Nanobody designs against an MmcQ-like protein from Micrococcales

Target sequence: MFTIEDAMTACAAFPATELSYPFGEDTPVFKVVGKVFAVLDAEQGPGRITLKADPEDAKALVSTFAEVIPGYHMNKKHWITVALPSATVPAEDLIRDSWELVVAGLPRHQRPQG

Starting nanobody, numbered sequentially along the chain: EVQLQASGGGLVQAGGSLRLSCAASGSNFIIRNLAWYRQSPGKERELVAKSKPSYSIYADSVKGRFTISNDAAKNTVDLQMNSLKPEDTAVYYCNAKFRSLDSPYYDVYDVWGQGTQVTVSS

Computed backbone of the complex, before any changes:
């Protein structure tokens, strides 16, 4: 079972990650170099995490996993929302993908060192 | 640097099968994912299947008919294509996303293999 607590830990582990609560303490937002890569929400019902994805991956993920829907409050072509906890969705890999995708959009000299 | 070599295309009758193979070679890299894309004349290149460390994803048009698999020991990714239809006719490209260990920055690069033609006759 991958929980919202596991998602918090995974998001926090990436280089240059910043945590803030712009929408209140139940809605953590993780950024890398000022850009959002994860939004968590536990305020209403089961937890969820919203992550960036390539449009073709997002489409395939939504059709493959019942727990995945187009991004809540985000551009639905580029974001997905994953219901948590989950035993089937590879949420840790999806979090890594989101972080990497956001980093790829940065000018090279601003990208985290690894 | 990473190089990809694709093979296995050809002409096949509708209902038939083909297996495409793609081999990755090079040094000082970590493969993040391996994928197959295809492009028909007059259309944009589209994702067919993508292999990631813990799961695979498929375009809706190929689910149940195509299977992507990878062999880490051989650095290969294969696409088994069953129940082929004329609309599967396209040039198929393998793609890798990789991170170079020679860069001090967290950079992820794409590399593309040469296309291999798949033609499905009715």
């Amino acid at each position: 079972m991958f929980t919202i607590e596991d998602a918090m830990t995974a998001c926090a582990a990436f280089p240059a990650t910043e945590l803030s609560y712009p929408f209140g303490e139940d809605t953590p937002v993780f950024k890398v170099v000022g850009k959002v890569f994860a939004v968590l929400d536990a305020e209403q019902g089961p937890g969820r995490i919203t992550l960036k994805a390539d449009p073709e991956d997002a489409k395939a993920l939504v059709s493959t996993f019942a727990e995945v829907i187009p991004g809540y409050h985000m551009n639905k072509k580029h974001w997905i929302t994953v219901a948590l906890p989950s035993a089937t969705v590879p949420a840790e890999d999806l979090i890594r993908d989101s972080w990497e995708l956001v980093v790829a959009g940065l000018p090279r000299h601003q990208r985290p060192q690894g | 640097e990473v190089q990809l070599q694709a093979s296995g295309g050809g002409l096949v009758q509708a209902g038939g099968s083909l297996r495409l193979s793609c081999a990755a070679s090079g040094s000082n890299f970590i493969i993040r994912n391996l994928a197959w894309y295809r492009q028909s004349p007059g259309k944009e290149r589209e994702l067919v299947a993508k292999s990631k460390p813990s799961y695979s994803i498929y375009a809706d048009s190929v689910k149940g008919r195509f299977t992507i698999s990878n062999d880490a020991a051989k650095n290969t990714v294969d696409l088994q294509m069953n129940s082929l239809k004329p609309e599967d006719t396209a040039v198929y490209y393998c793609n890798a996303k990789f991170r170079s260990l020679d860069s001090p920055y967290y950079d992820v690069y794409d590399v593309w293999g040469q296309g291999t033609q798949v033609t499905v006759s009715s």

All structures and binding outcomes described here are computed, and none has been measured.

1. Problem: The parent, meaning the best design so far, is initially the starting nanobody. What does S54T in CDR2 do to it? Solution: Predicted binding is essentially unchanged. The binder's Ser54 hydrogen-bonds to the target's Asp93. Threonine keeps the hydroxyl and the bond, and also packs against Asp93, but the extra contact brings no clear benefit. The parent stays.

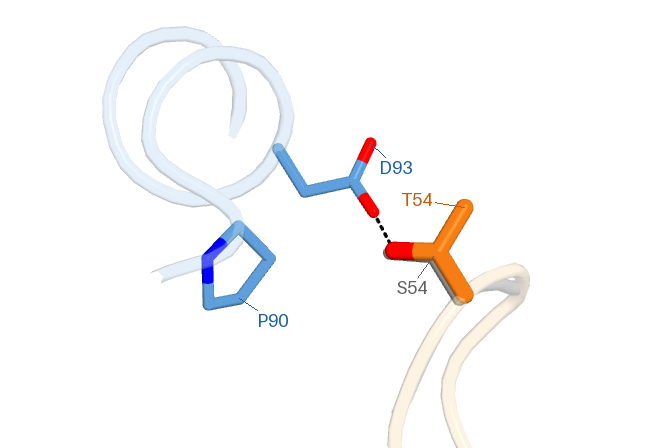
S54T is shown beside the target's Pro90 and Asp93, with the old side chain in gray, the new one in orange and target residues in blue. Each close-up shows one of several predicted models, with close polar atoms joined by dashes; some don't hold up in repeat predictions, and the text doesn't count them.

2. Problem: How does Y105A+Y106F, in CDR3, compare with the parent? Solution: It is predicted to bind worse and is dropped. In the parent, Tyr105 rests against the target's Gln113, while Tyr106 packs on the target's Trp99 and Glu100, hydrogen-bonds to Glu100 and pairs backbone to backbone with Pro112. With one ring and the neighbouring hydroxyl removed, the binder has no reliable placement. Either swap, or both, could be responsible.

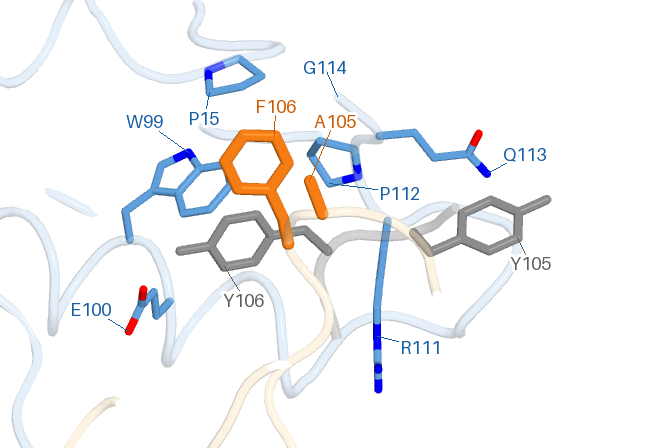
Y105A+Y106F is shown with target residues including Trp99, Glu100, Pro112 and Gln113.

3. Problem: What follows from Y55N in CDR2? Solution: Computed binding stays about level, and the parent is kept. The binder's Tyr55 lies against the target's Leu61 and Pro90, a nonpolar surface suited to a ring, whereas the small, polar asparagine finds no lasting contact. The binder also docks differently, so the tie does not show that the ring is dispensable in the original pose.

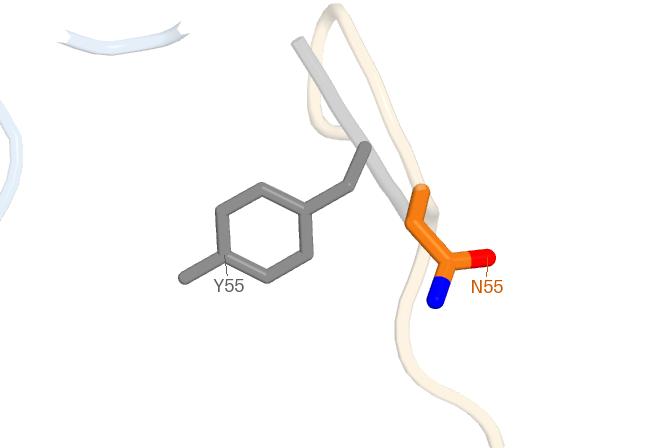
Y55N is shown with the old binder laid onto the new pose and no target residue close enough to draw.

4. Problem: What is the effect of D102G in CDR3? Solution: Predicted binding is improved, and this design becomes the parent. Neither residue holds a contact with the target, so the effect appears indirect. The binder's Tyr106 now packs on the target's Gly114 and its Leu47 gains a backbone hydrogen bond to the target's Glu56, although its Tyr105 leaves the target's Gln113. Glycine may let the loop settle more easily, or shedding a negative charge may suit this largely acidic site.

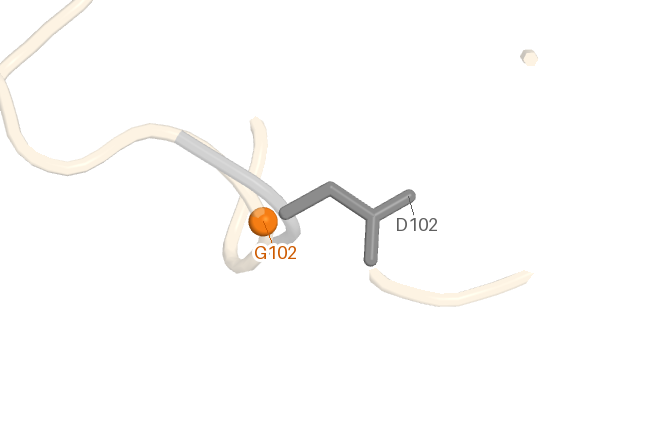
D102G is shown with no target residue within drawing range.

5. Problem: How does I31V in CDR1 fare? Solution: Predicted binding is about the same, so the swap is not kept. Neither isoleucine nor the smaller valine engages the target consistently. Elsewhere, the binder's Lys63 loses its hydrogen bond to the target's Thr64, and the binder's Arg99 stops packing on the target's Gly114, at no evident cost.

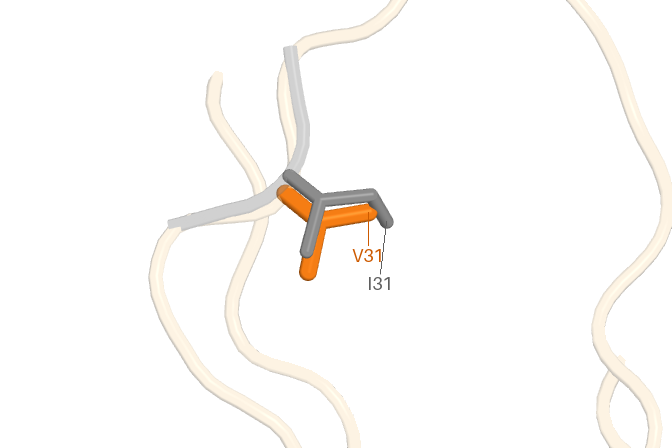
I31V is shown without target residues, as none is near enough.

6. Problem: What happens with K97R, at the base of CDR3? Solution: Computed binding goes up, and the swap is carried forward. The binder's Lys97 only grazes the target's Asp54, but arginine forms a salt bridge with it. The charge is the same, so the advantage probably lies in arginine's reach and its broad guanidinium group, which pairs well with a carboxylate. The binder's Val108 also gains packing on the target's Glu100, while the Lys63 and Arg99 contacts that lapsed in design 5 disappear here too.

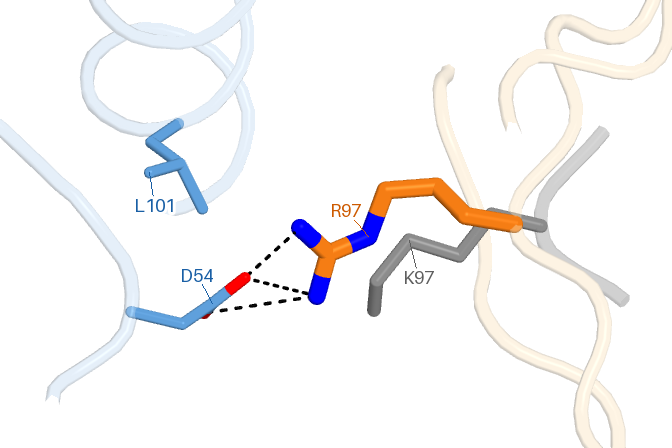
K97R is shown with the target's Asp54 and Leu101.

7. Problem: How does L34M+S100L, in CDR1 and CDR3 respectively, compare with the parent? Solution: The pair is superior by the score and gives the new parent. Neither position makes a sustained target contact before or after, and the binder's Leu47 even loses its backbone hydrogen bond to the target's Glu56. The contacts therefore do not explain the gain. A change in the nanobody's own packing or loop shape is possible, but neither swap can be credited alone.

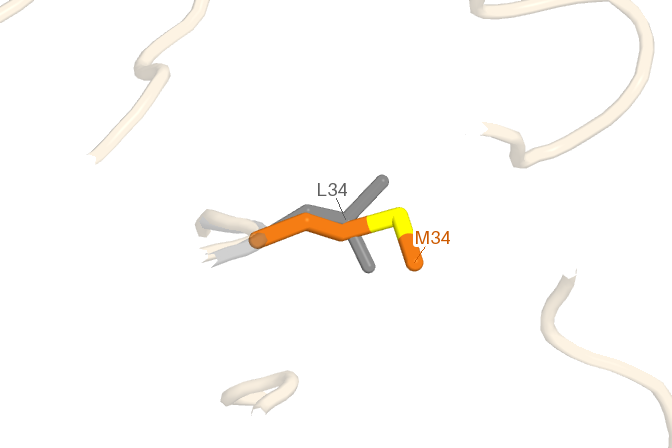
L34M is shown with no target residue close enough to appear.

8. Problem: What does Y106H in CDR3 do? Solution: Predicted binding is far weaker, and the swap is discarded. The parent's Tyr106 packs among the target's Trp99, Glu100, Val103 and Gly114, with hydrogen bonds to Glu100 and the Pro112 backbone. Histidine packs only on Trp99 and Gln113 and keeps neither bond. Its smaller, more polar ring probably fills this niche poorly. Farther away, the binder's Arg32, Lys50 and Tyr55 also lose contacts, though its Leu47 regains the bond to the target's Glu56.

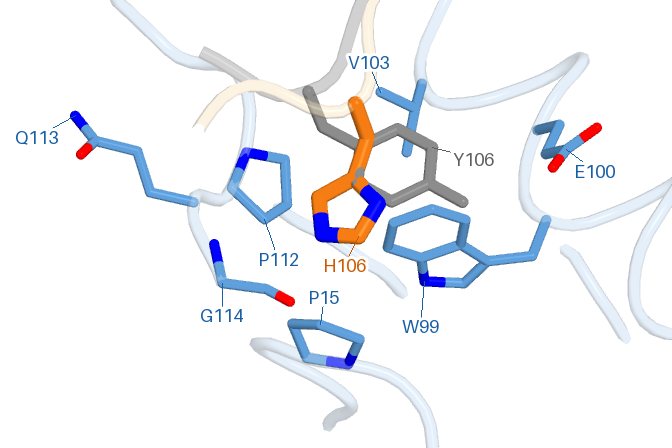
Y106H is shown with target residues including Trp99, Glu100, Val103, Pro112 and Gln113.

9. Problem: What is the result of Y58I in CDR2? Solution: Computed binding hardly moves, and the parent stands. The binder's Tyr58 merely brushes the target's Ala60 and Ser63, so little seems to be lost when isoleucine makes no regular contact. Among other shifts, the binder's Lys63 stops hydrogen-bonding to the target's Ser63 and the binder's Arg32 gains packing on the target's Arg96.

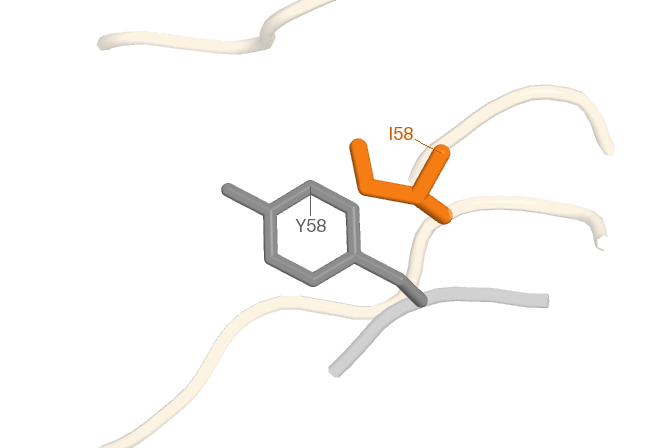
Y58I is shown with no target residue in drawing range.

10. Problem: How does Y106F+V108I, in CDR3, fare? Solution: Predicted binding is reduced, so neither swap is kept. The binder's Phe106 preserves tyrosine's packing and the backbone bond to the target's Pro112, but has no hydroxyl to offer the target's Glu100. The binder's Ile108 touches Glu100, as valine does, and also reaches the target's Ala104. Meanwhile, the binder's Arg32 stops packing on Glu100 and its Asp107 loses a salt bridge to the target's Arg111. The missing hydroxyl is a plausible cause, although the bulkier isoleucine may contribute.

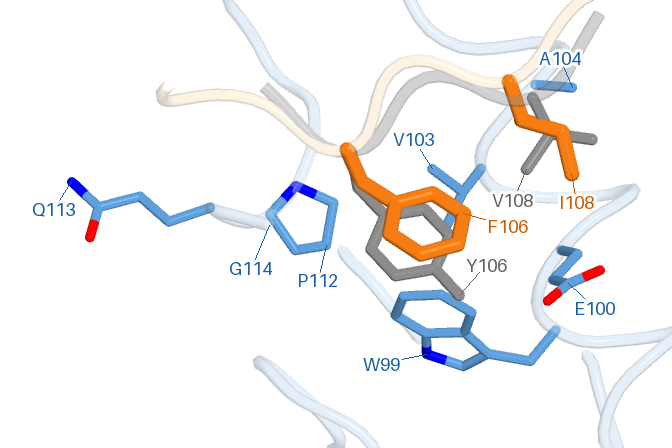
Y106F+V108I is shown with target residues including Trp99, Glu100, Val103 and Ala104.

11. Problem: What follows from Y105N+Y106F in CDR3? Solution: Computed binding goes down sharply, and the design is dropped. In this parent, Tyr105 lies against the target's Arg108 and His109, side chains that pack well with an aromatic ring. Asparagine offers no such surface, phenylalanine cannot hydrogen-bond to the target's Glu100, and no dependable pose emerges. Since design 10 still docks with Phe106, the binder's Tyr105 probably helps hold the loop in place.

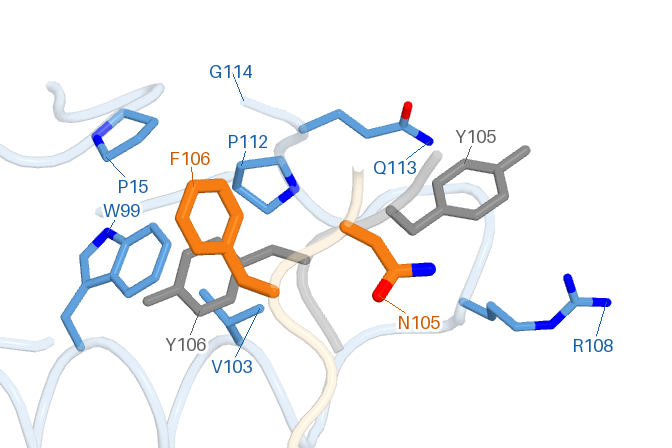
Y105N+Y106F is shown with target residues including Trp99, Val103, Arg108 and Pro112.

12. Problem: What is the effect of K50H in CDR2? Solution: The design is predicted to bind much worse and is set aside. The binder's Lys50 forms salt bridges with the target's Asp54 and Asp57 and packs against Asp57. Histidine, shorter and mostly uncharged at neutral pH, manages only a hydrogen bond to Asp57. This acidic patch appears to need a long, positive side chain. Packing also shifts elsewhere, with the binder's Val108 leaving the target's Glu100.

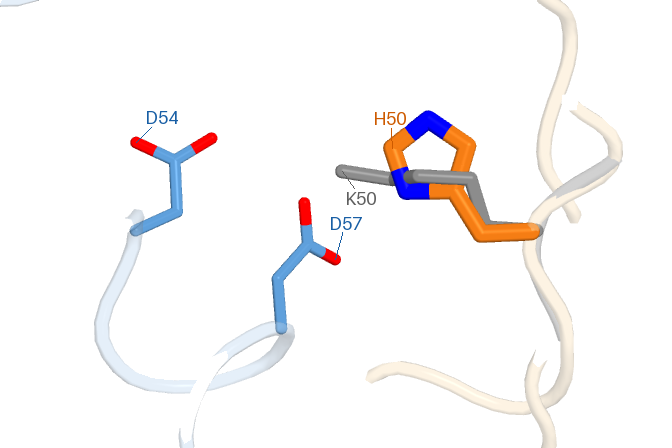
K50H is shown with the target's Asp54 and Asp57.

13. Problem: How does S54V+Y58F, in CDR2, compare with the parent? Solution: Predicted binding is practically unchanged, and the parent remains. The binder's Val54 cannot make serine's hydrogen bond to the target's Asp93 and only skims the target's Pro90. The binder's Phe58 stays as marginal as tyrosine, just reaching the target's Ala60. A new salt bridge from the binder's Lys52 to Asp93 may compensate, while the binder's Lys50 lets go of the target's Asp54 and its Ile57 leaves the target's Leu61.

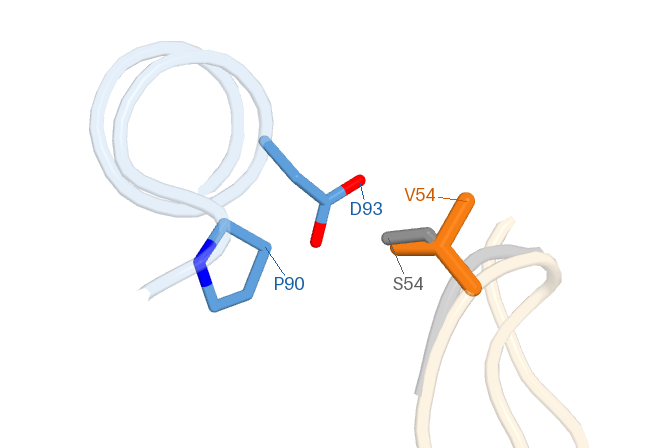
S54V is shown with the target's Pro90 and Asp93.

14. Problem: What happens with Y105T+Y106L in CDR3? Solution: The design is far inferior by the score and is not kept. The binder gives up the ring that lies on the target's Arg108 and His109, along with the ring and hydroxyl that engage the target's Trp99, Glu100 and Val103. No trustworthy pose is found. Threonine and leucine probably cannot replace those broad, flat surfaces, though their separate effects are unknown.

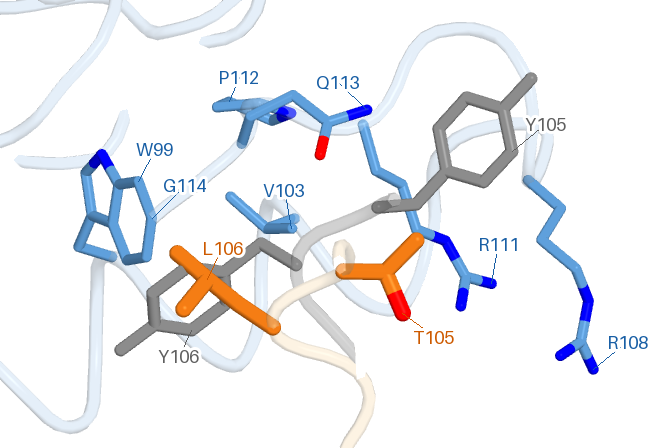
Y105T+Y106L is shown with target residues including Trp99, Val103, Arg108 and Gln113.

15. Problem: What does K52S+F98V, in CDR2 and CDR3 respectively, do? Solution: Predicted binding is stronger, and this design becomes the parent. The binder's Lys52 has salt bridges to the target's Asp57 and Asp97, and serine makes no persistent contact in their place. Position 98 stays clear of the target with either residue. The binder's Lys50 also loses the target's Asp54. In exchange, the binder's Arg32, Leu47 and Ile57 gain contacts with the target's Arg96, Glu56 and Thr64, respectively. Smaller side chains may let the surfaces settle together, but the contacts explain the gain only partly, and neither swap is isolated.

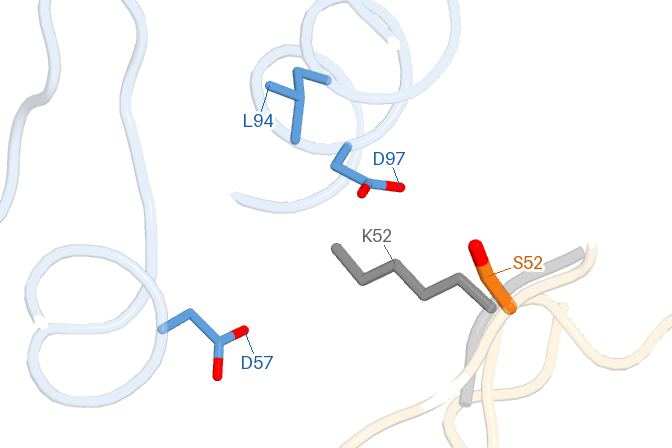
K52S is shown with the target's Asp57, Leu94 and Asp97.

16. Problem: What is the result of S103G in CDR3? Solution: Computed binding holds roughly steady, so the parent is retained. The binder's Ser103 hydrogen-bonds to the target's Arg108, whereas glycine has only a glancing contact with the target's Gly114. The binder's Tyr105 picks up packing on the target's Arg111. The serine bond may be worth little, or the new packing may offset its loss.

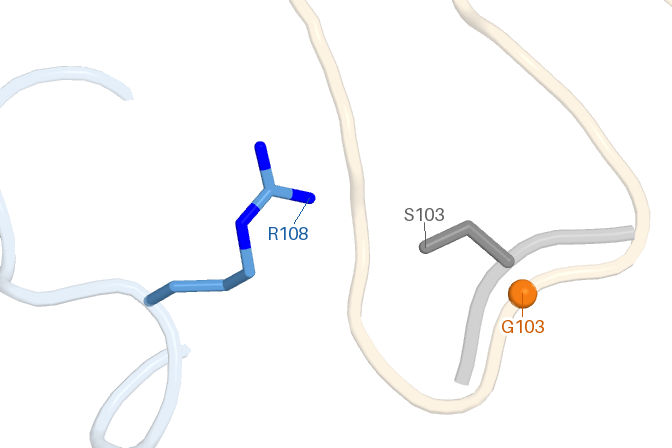
S103G is shown with the target's Arg108.

17. Problem: How does S54T in CDR2 fare on the present parent? Solution: Predicted binding is about the same, and the swap is left out. As in design 1, the binder's Thr54 keeps serine's hydrogen bond to the target's Asp93 and adds packing against it. The extra methyl group seems to be tolerated without helping.

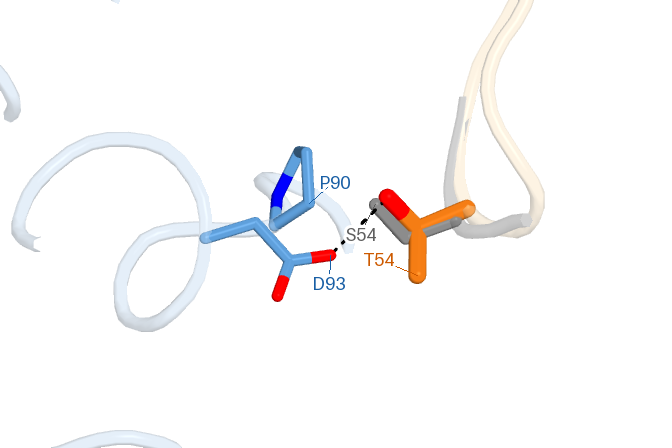
S54T is shown next to the target's Pro90 and Asp93.

18. Problem: What follows from I57L in CDR2? Solution: There is no clear change in computed binding, and the parent stays. The binder's Ile57 lies along a target helix, touching Asp57, Ala60, Leu61 and Thr64. Leucine keeps all but Thr64, which suggests that nonpolar bulk matters more here than the exact branching.

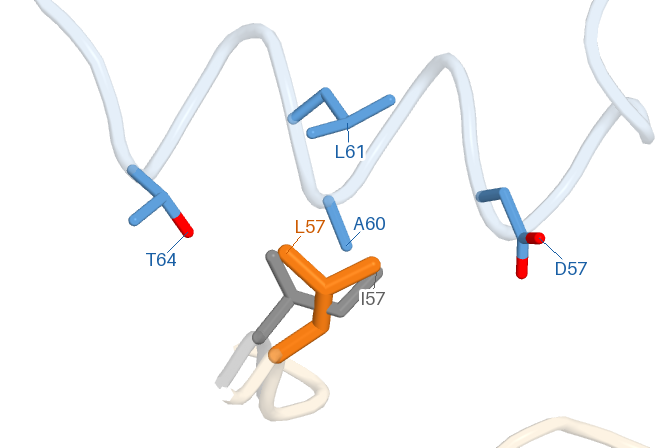
I57L is shown with the target's Asp57, Ala60, Leu61 and Thr64.

The best design overall is design 15, which carries L34M+K52S+K97R+F98V+S100L+D102G. It is predicted to bind far better than the starting nanobody, and its interface is modelled with confidence.

Final sequence: EVQLQASGGGLVQAGGSLRLSCAASGSNFIIRNMAWYRQSPGKERELVAKSSPSYSIYADSVKGRFTISNDAAKNTVDLQMNSLKPEDTAVYYCNARVRLLGSPYYDVYDVWGQGTQVTVSS

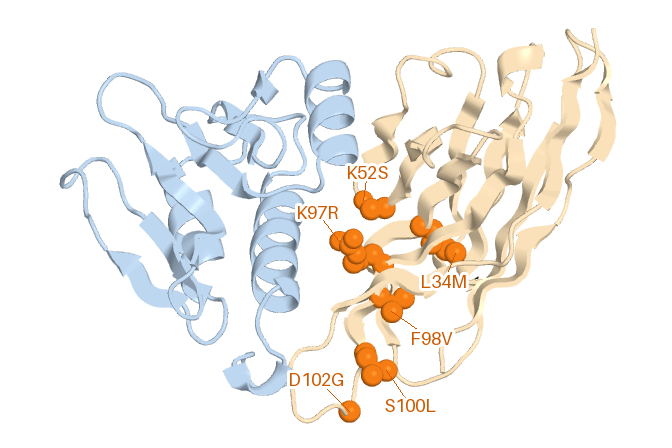
The whole final complex is shown with the target in pale blue, the binder in pale orange and the side chains that differ from the start as orange spheres.

Against this target, the predictions favor long, positive side chains facing the target's Asp54 and Asp57, supplied by the binder's Arg97 and Lys50, respectively. They also favor tyrosine at binder position 106, with its ring against the target's Trp99 and Val103 and its hydroxyl available to Glu100. An aromatic residue at binder position 105, beside the target's Arg108 and His109, looks valuable too, although it is never varied alone.

Around these positions, the modelled binder pairs Arg32 with the target's Glu100 and Asp107 with the target's Arg108 and Arg111, neither tested by a swap. Binder position 57 accepts isoleucine or leucine, and positions 31, 54, 58 and 103 tolerate the swaps tried. Away from direct contact, glycine is preferred to aspartate at binder position 102, while L34M+S100L and K52S+F98V are supported only as pairs.

The predictions argue against histidine at binder positions 50 or 106 and against altering both CDR3 tyrosines together, and they suggest keeping the Tyr106 hydroxyl. They do not favor every possible salt bridge, since the best design does without those of the binder's Lys52.